# Reading the surface of CheW with a nanobody

An arginine on a loop of the chemotaxis protein CheW offers a binder a positive charge, alongside strands bearing valines and exposed backbone. Our target is CheW from Sphingomonas, possibly just one domain of it, and the binder is a nanobody.

Target sequence: MERLYLIARVADETIALPAGEIQSVVEVHDIAAIPRAPDHVAGLFALRSRVLTVIDSQRALGLGTHPHGAGPAVIVEVDGHSYALLVDQVEDVIEAAAPEPCPAVLGPSWRRAARGSIVREEGAVLLLDPGRIVAGPDPVAPR

Starting nanobody: QVQLQESGGGLVQAGGSLRLSCAASGNTSLVIEVGWYRQAPGKEREFVAAINMNGNTDYADSVKGRFTISRDNAKNTVYLQMNSLKPEDTAVYYCASNPPGYWGQGTQVTVSS

This is the structural model for those sequences.
Amino acid sequence: MERLYLIARVADETIALPAGEIQSVVEVHDIAAIPRAPDHVAGLFALRSRVLTVIDSQRALGLGTHPHGAGPAVIVEVDGHSYALLVDQVEDVIEAAAPEPCPAVLGPSWRRAARGSIVREEGAVLLLDPGRIVAGPDPVAPR
Amino acid sequence: QVQLQESGGGLVQAGGSLRLSCAASGNTSLVIEVGWYRQAPGKEREFVAAINMNGNTDYADSVKGRFTISRDNAKNTVYLQMNSLKPEDTAVYYCASNPPGYWGQGTQVTVSS
Repeated sequence: MERLYLIARVADETIALPAGEIQSVVEVHDIAAIPRAPDHVAGLFALRSRVLTVIDSQRALGLGTHPHGAGPAVIVEVDGHSYALLVDQVEDVIEAAAPEPCPAVLGPSWRRAARGSIVREEGAVLLLDPGRIVAGPDPVAPR
Repeated sequence: QVQLQESGGGLVQAGGSLRLSCAASGNTSLVIEVGWYRQAPGKEREFVAAINMNGNTDYADSVKGRFTISRDNAKNTVYLQMNSLKPEDTAVYYCASNPPGYWGQGTQVTVSS
């Protein structure tokens, strides 16, 4: 049984997102800052008549910081709210089999966010859970 | 790859209606969203309406209540029903897929006063 996945790049990594959980792909710009937001929250973006919370996917995954706070974003709905997941590039939408279990060896941020692994001709790609990306990394212990 | 072809444009009097069609061919199951955009002479292309694979719709404020986007998955076709047309709706209408953006050739809509 084939499923649909959106293939994107975050930093130098290729990831998959479940296409059926994606509302749209947009270009995000002019992000309004949110005072004291969690580190992975880039701010607010007005899309037509909606306001979206923008997530820095690089920070959410522990891969760095998205440059300039602008670029392509994948819109997802999590718990009734819409979020824009900033990515570096949206590459493709593909059809592939249901996910296989994650590889045994994953870094903590990947293990937290991964839902499984997608096997494709070019090689395996981690399928990430949009809700885990929106939630961001576990809190850092007090310094 | 996806190819898009618009049809249904033409000349209509103000207050009238037209239905535009965007027929998709190629690997159409890979399209998350199809949108309609329009460009009047000397103006920038602007968003009109979009529909995603889950059936959720979005509209520009200028067309809300007058235009309806819909799709027929069996025909791989997205429709834009345009009612209560105004002269300011005159433009070339394009459909586009997302992602990545494939564009149709466009269809002319002219609304006479």

Every structure and outcome here is a prediction, with no measurement behind it. Residues are numbered sequentially along each chain, not by an antibody scheme. Each mutant is built on the running best and compared with it.

## 1. What does S29I+D58I+N98T do to the starting design?

Computed binding goes down, and the complex can no longer be modelled reliably. The nanobody's Ser29 only grazes the target, but Asp58 forms a salt bridge with CheW's Arg48, and Asn98 hydrogen-bonds to the backbone of CheW's Val25. Losing either polar link could be responsible.

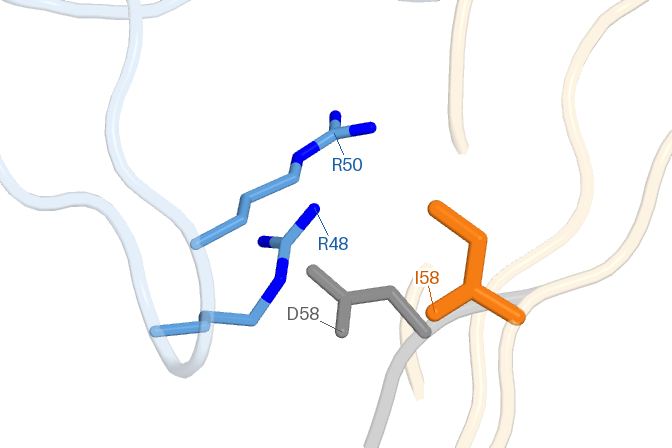
D58I beside Arg48 and Arg50, with the old side chain gray, the new one orange and target residues blue. The close-ups each come from a single predicted structure, whose polar contacts are dashed; only those that persist from model to model count as bonds in the text.

## 2. How does I32P+M53F+D58G fare?

It is predicted to diminish binding sharply, leaving no dependable pose. Ile32, in CDR1, lies against the target's Leu6, Ala19, Ile22 and Val93, while Met53, in CDR2, touches Ala19. The mutant disturbs this hydrophobic contact and also removes the salt bridge, so the blame cannot be divided.

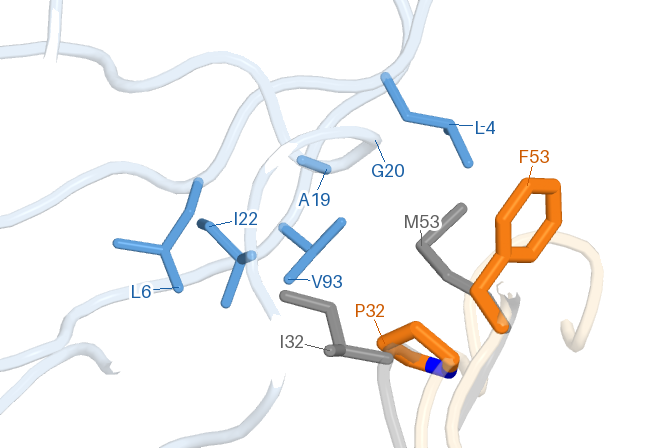
I32P and M53F laid onto the earlier pose, near Leu6, Ala19, Ile22 and Val93.

## 3. What happens with N52F in CDR2?

Computed binding falls steeply, and the binder's placement becomes uncertain. Asn52 rests against CheW's Gln23 and hydrogen-bonds to its backbone. Phenylalanine cannot make that bond and needs more room, which suggests this spot suits a compact polar group.

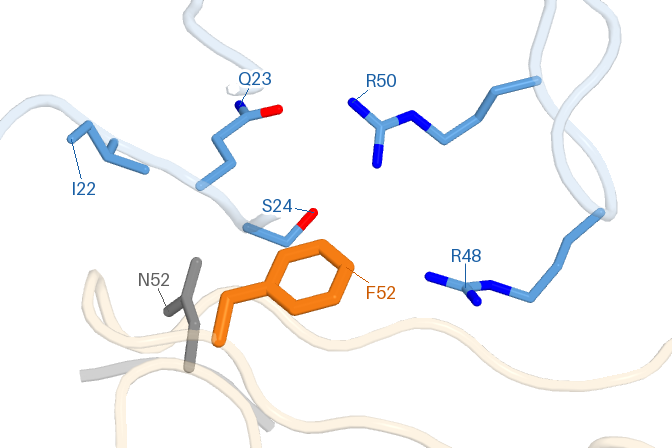
N52F with Ile22, Gln23, Ser24, Arg48 and Arg50.

## 4. What about I32T+E33F in CDR1?

The pair is predicted to diminish binding greatly, and no clear pose emerges. Threonine offers less hydrophobic surface than Ile32, and phenylalanine cannot reproduce the hydrogen bond from Glu33 to the target's Ser24. Either loss might matter.

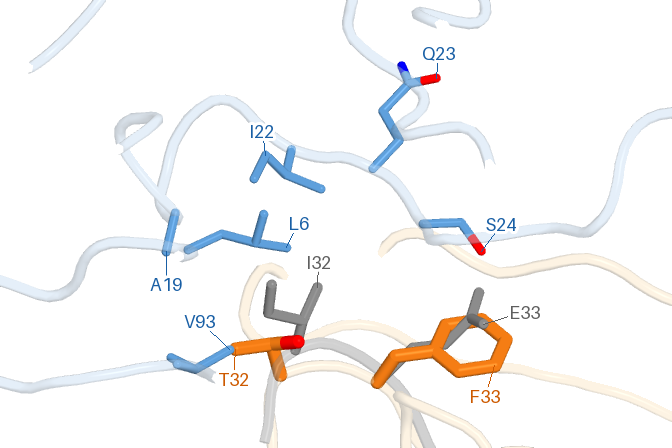
I32T and E33F on the earlier pose, near Ile22, Ser24 and Val93.

## 5. How does CDR1 respond to S29D+L30I+I32T?

Computed binding drops a long way, with no trustworthy complex to inspect. Leu30 lies along CheW's Val93, Ile94 and Glu95, and isoleucine reshapes that contact. Asp29 may put like charges together near Glu95, while Thr32 again brings a hydroxyl to a greasy patch.

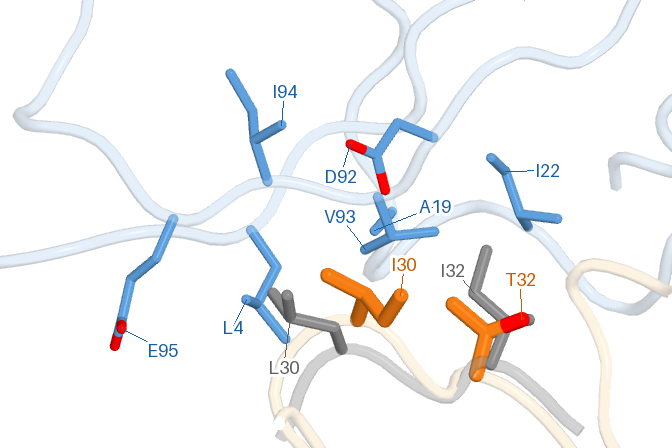
L30I and I32T on the earlier pose, near Ile22, Val93, Ile94 and Glu95.

## 6. What does N98G do in CDR3?

It is predicted to diminish binding, and the pose becomes doubtful. Asn98 both touches the target's Val25 and hydrogen-bonds to its backbone. Glycine removes the side chain and may loosen the loop too.

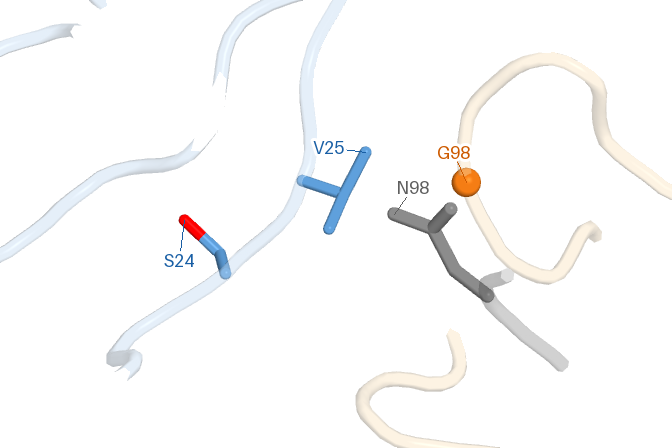
N98G beside Ser24 and Val25.

## 7. And P99F, one position along?

Computed binding goes up, making this the running best. Pro99 touches CheW's Val25, Val90 and Val93. Phenylalanine keeps the first two and reaches Val26, Glu27 and Pro72, a broader footprint that may explain the gain.

The whole binder shifts as well. Ser29 and Leu30 pick up the target's Asp92, and Ile32 meets Val25. In exchange, Leu30 leaves Val93 and Ile94, and Lys64 loses its hydrogen bond to CheW's Ser49.

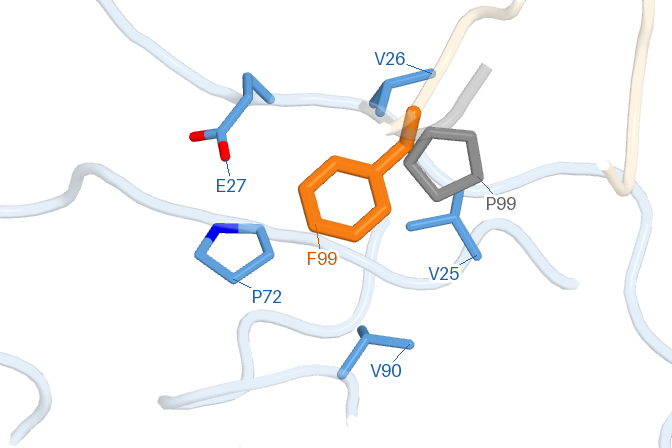
P99F, with the old binder laid onto the new pose, among Val25, Val26, Glu27, Pro72 and Val90.

## 8. Where does I32F+N54Y+F99P lead?

It is predicted to boost binding and becomes the running best, with another shift in pose. Ile32 was touching the target's Ser24, Val25 and Val93, and Phe32 adds Ala19, Ile22 and Gln23. Tyr54 covers Ala19 and Gly20, bonding to the backbone of Gly20 where Asn54 bonded to that of Ile22. The restored Pro99 sits against Leu6, Val90 and Asp92.

The binder's Glu33 trades a salt bridge to Arg48 for a hydrogen bond to the Val25 backbone, and Ser29 and Leu30 let go of Asp92. Wider aromatic coverage plausibly helps, though no change is isolated here.

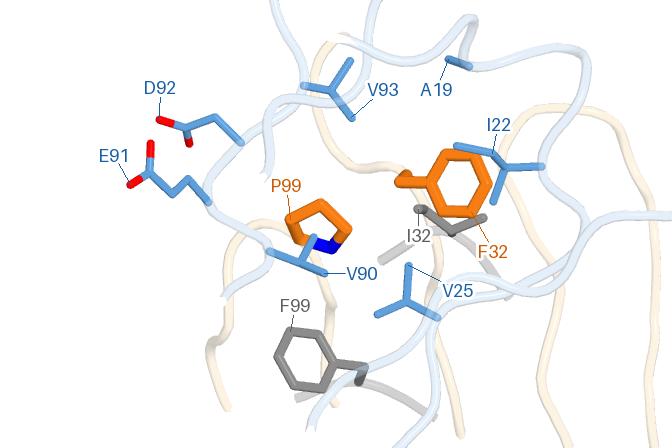
I32F and F99P near Ala19, Ile22, Val25, Val90, Asp92 and Val93.

## 9. What comes of N56S+D58N in CDR2?

Computed binding goes down. Asn56 only brushes CheW's Ile22 and Gln23, and serine makes no lasting contact. Asn58 keeps roughly the shape of aspartate without its charge, and the salt bridge fades to a glancing touch on Arg48 and Arg50. That is the likelier cost, though Glu33 also loses its bond to the target's Val25.

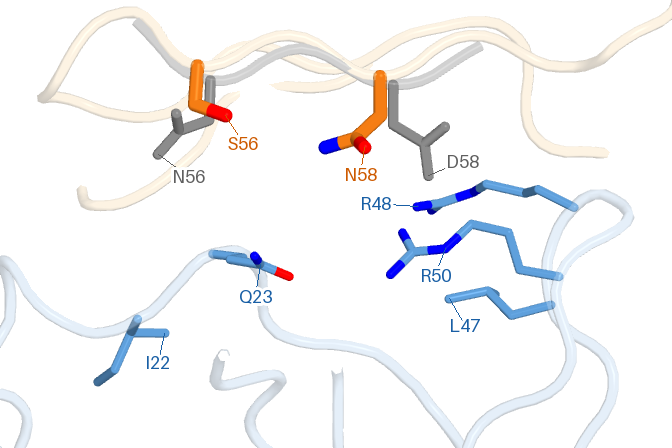
D58N and N56S with Ile22, Gln23, Arg48 and Arg50.

## 10. How does F32L+Y54Q+N56Q compare?

This mutant is predicted to diminish binding. Leu32 retains only the target's Ile22 and Val93. Gln54 bonds to the backbone of Gly20 and Ile22 but gives up tyrosine's packing, while Gln56 settles against Gln23.

Elsewhere, the binder's Asn98 replaces Glu33 in bonding to the Val25 backbone, and Pro99 swaps Asp92 for Val93. The new contacts apparently fail to make up for two lost rings.

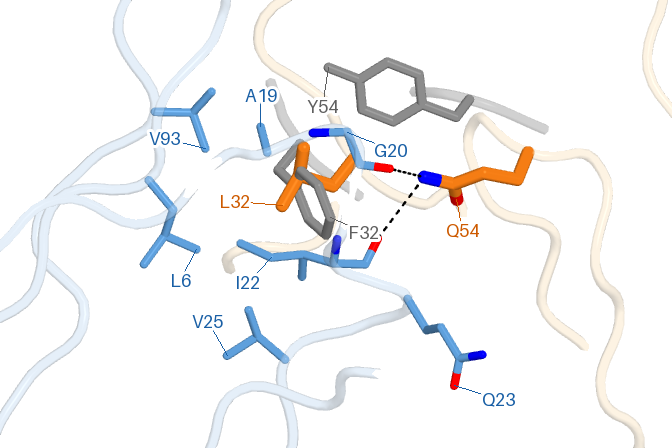
F32L and Y54Q near Ala19, Gly20, Ile22, Val25 and Val93.

## 11. What is the effect of E33F+Y59Q?

Computed binding plunges, and no convincing pose remains. Tyr59 scarcely reaches CheW's Arg48, whereas Glu33 hydrogen-bonds to both Ser24 and the Val25 backbone. Replacing that carboxylate with a nonpolar ring is the stronger suspect.

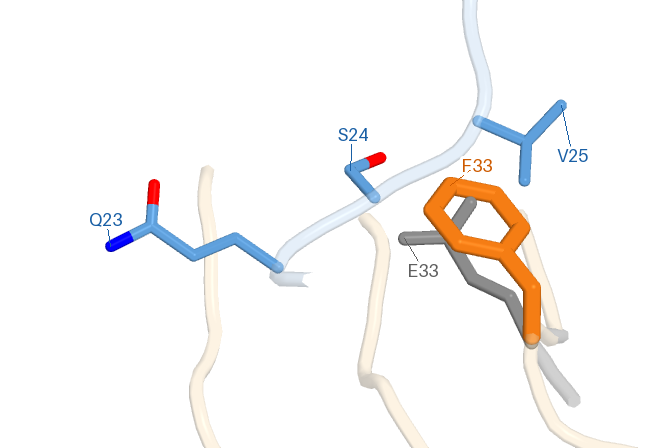
E33F on the earlier pose, beside Gln23, Ser24 and Val25.

## 12. What about L30V+E33S+Y59F?

A large loss of binding is predicted, with the pose unresolved. Valine shortens the side chain that touches the target's Val93, and Phe59 drops a hydroxyl at the interface's edge. Ser33 is polar but may be too short to reach glutamate's partners.

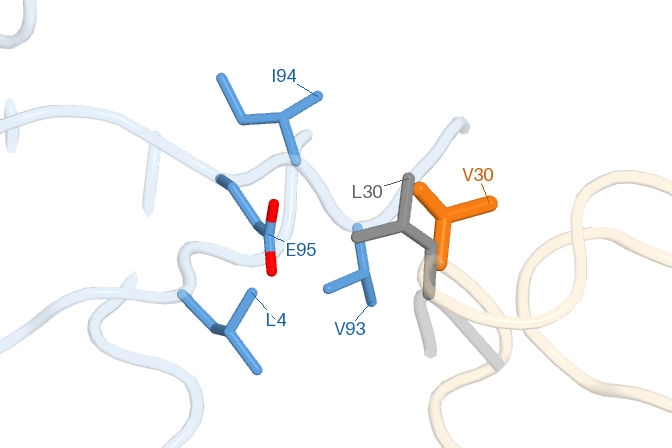
L30V with Leu4, Val93, Ile94 and Glu95.

## 13. How does E33W+D58V+N98I turn out?

Computed binding goes far down, and the binder finds no reliable position. Three polar side chains become hydrophobic. Glu33's hydrogen bonds and Asp58's salt bridge are given up together, and Asn98's contact with CheW's Val25 is altered.

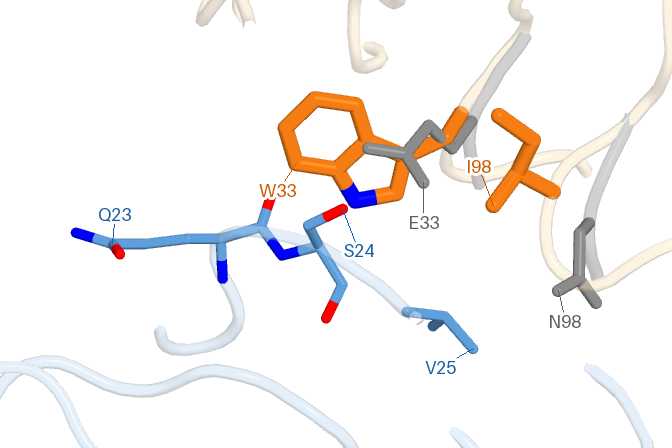
E33W and N98I on the earlier pose, beside Gln23, Ser24 and Val25.

## 14. What follows from E33N+N52L+P99R?

It is predicted to diminish binding severely, without a credible pose. Asn33 is shorter than glutamate and neutral. Leucine cannot make Asn52's hydrogen bonds to the backbone of the target's Ile22 and Gln23. Arg99 might pair with CheW's Asp92, but it also brings charge toward Leu6 and Val90.

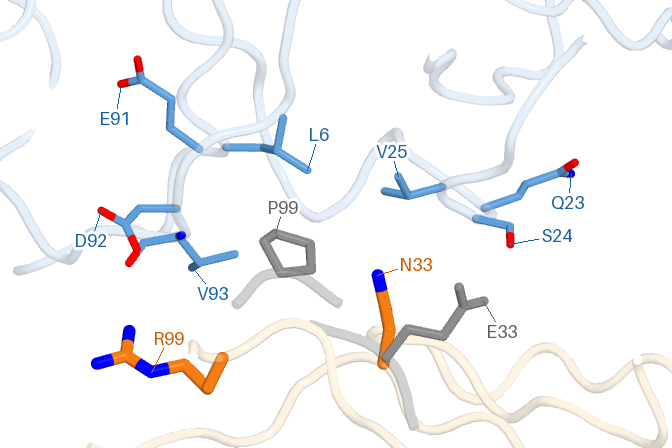
P99R and E33N on the earlier pose, near Leu6, Ser24, Val25 and Asp92.

## 15. What does T57I+G101S do?

Computed binding rises sharply, and this becomes the running best. Neither position 57 in CDR2 nor position 101 in CDR3 touches CheW consistently, before or after, so contacts do not explain the result. The changes might steady the binder's own loops, but that is conjecture.

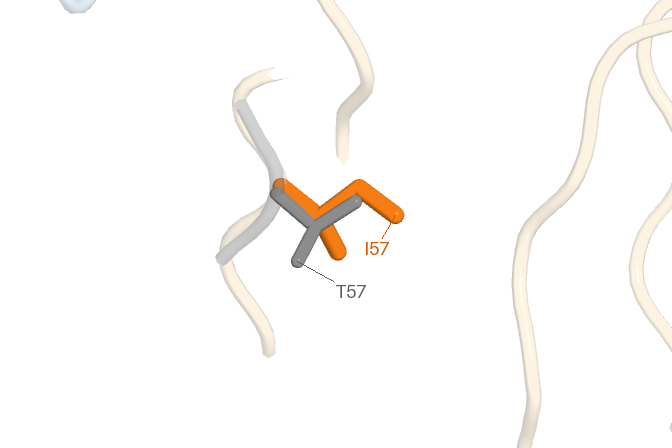
T57I, with no target residue close enough to draw.

## 16. What if F32I restores the original residue?

Computed binding falls heavily, and the pose is no longer secure. Phe32 spans the target's Ala19, Ile22, Ser24, Val25 and Val93. Isoleucine served in earlier designs, but this lone change suggests that the present arrangement relies on the broader ring.

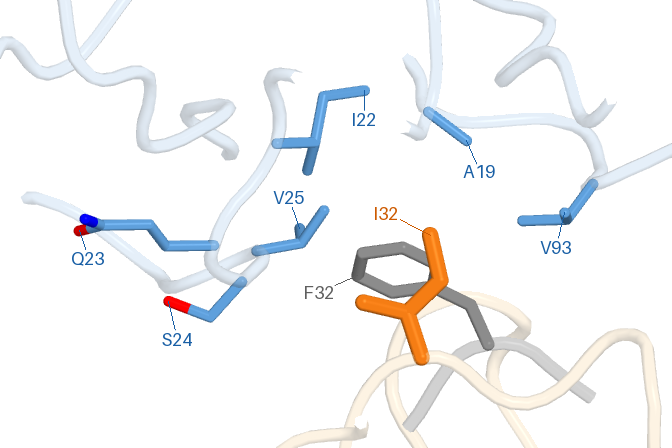
F32I among Ala19, Ile22, Gln23, Ser24, Val25 and Val93.

## 17. And F32P at the same position?

It is predicted to diminish binding drastically, again with no firm pose. Proline probably covers too little of the same patch, and it may distort the CDR1 backbone.

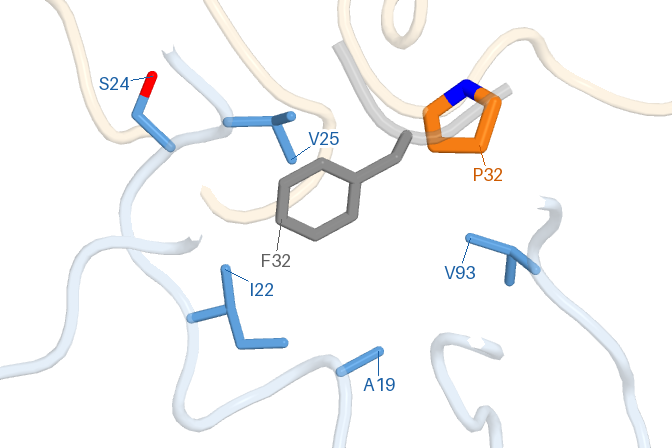
F32P on the earlier pose, among Ala19, Ile22, Ser24, Val25 and Val93.

## What does CheW want from a binder?

The best design is mutant 15, which carries I32F+N54Y+T57I+G101S relative to the start. Its modelled interface is confident, and its predicted binding is far better than the starting nanobody's.

Final sequence: QVQLQESGGGLVQAGGSLRLSCAASGNTSLVFEVGWYRQAPGKEREFVAAINMYGNIDYADSVKGRFTISRDNAKNTVYLQMNSLKPEDTAVYYCASNPPSYWGQGTQVTVSS

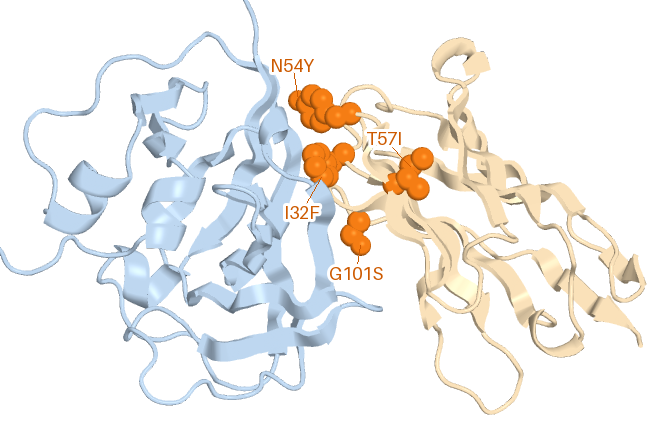
The final complex, with the target pale blue, the binder pale orange and side chains that differ from the start as orange spheres.

The predictions favor a broad aromatic side chain at binder position 32, covering CheW's Ala19, Ile22, Val25 and Val93. Around it, Tyr54 lies over the target's Ala19 and Gly20, Leu30 meets Val93, and Pro99 meets Leu6 and Val90.

They also favor polar partners for the target's stretch from Ile22 to Val25: a compact amide at binder position 52 and a glutamate at 33. CheW's Arg48 is matched by the negative charge of Asp58 and flanked by the framework's Phe47, while the binder's Asp61 and Lys64 hydrogen-bond to Ser49. Ile57 and Ser101 are worth keeping as a pair, although their role is unexplained.

The models argue against shrinking Phe32, putting a bulky hydrophobe at 52 or stripping Asn98 to glycine. Every mutant that replaces Glu33 or Asp58 also loses predicted binding, though always alongside other changes, so the case for those two is less direct.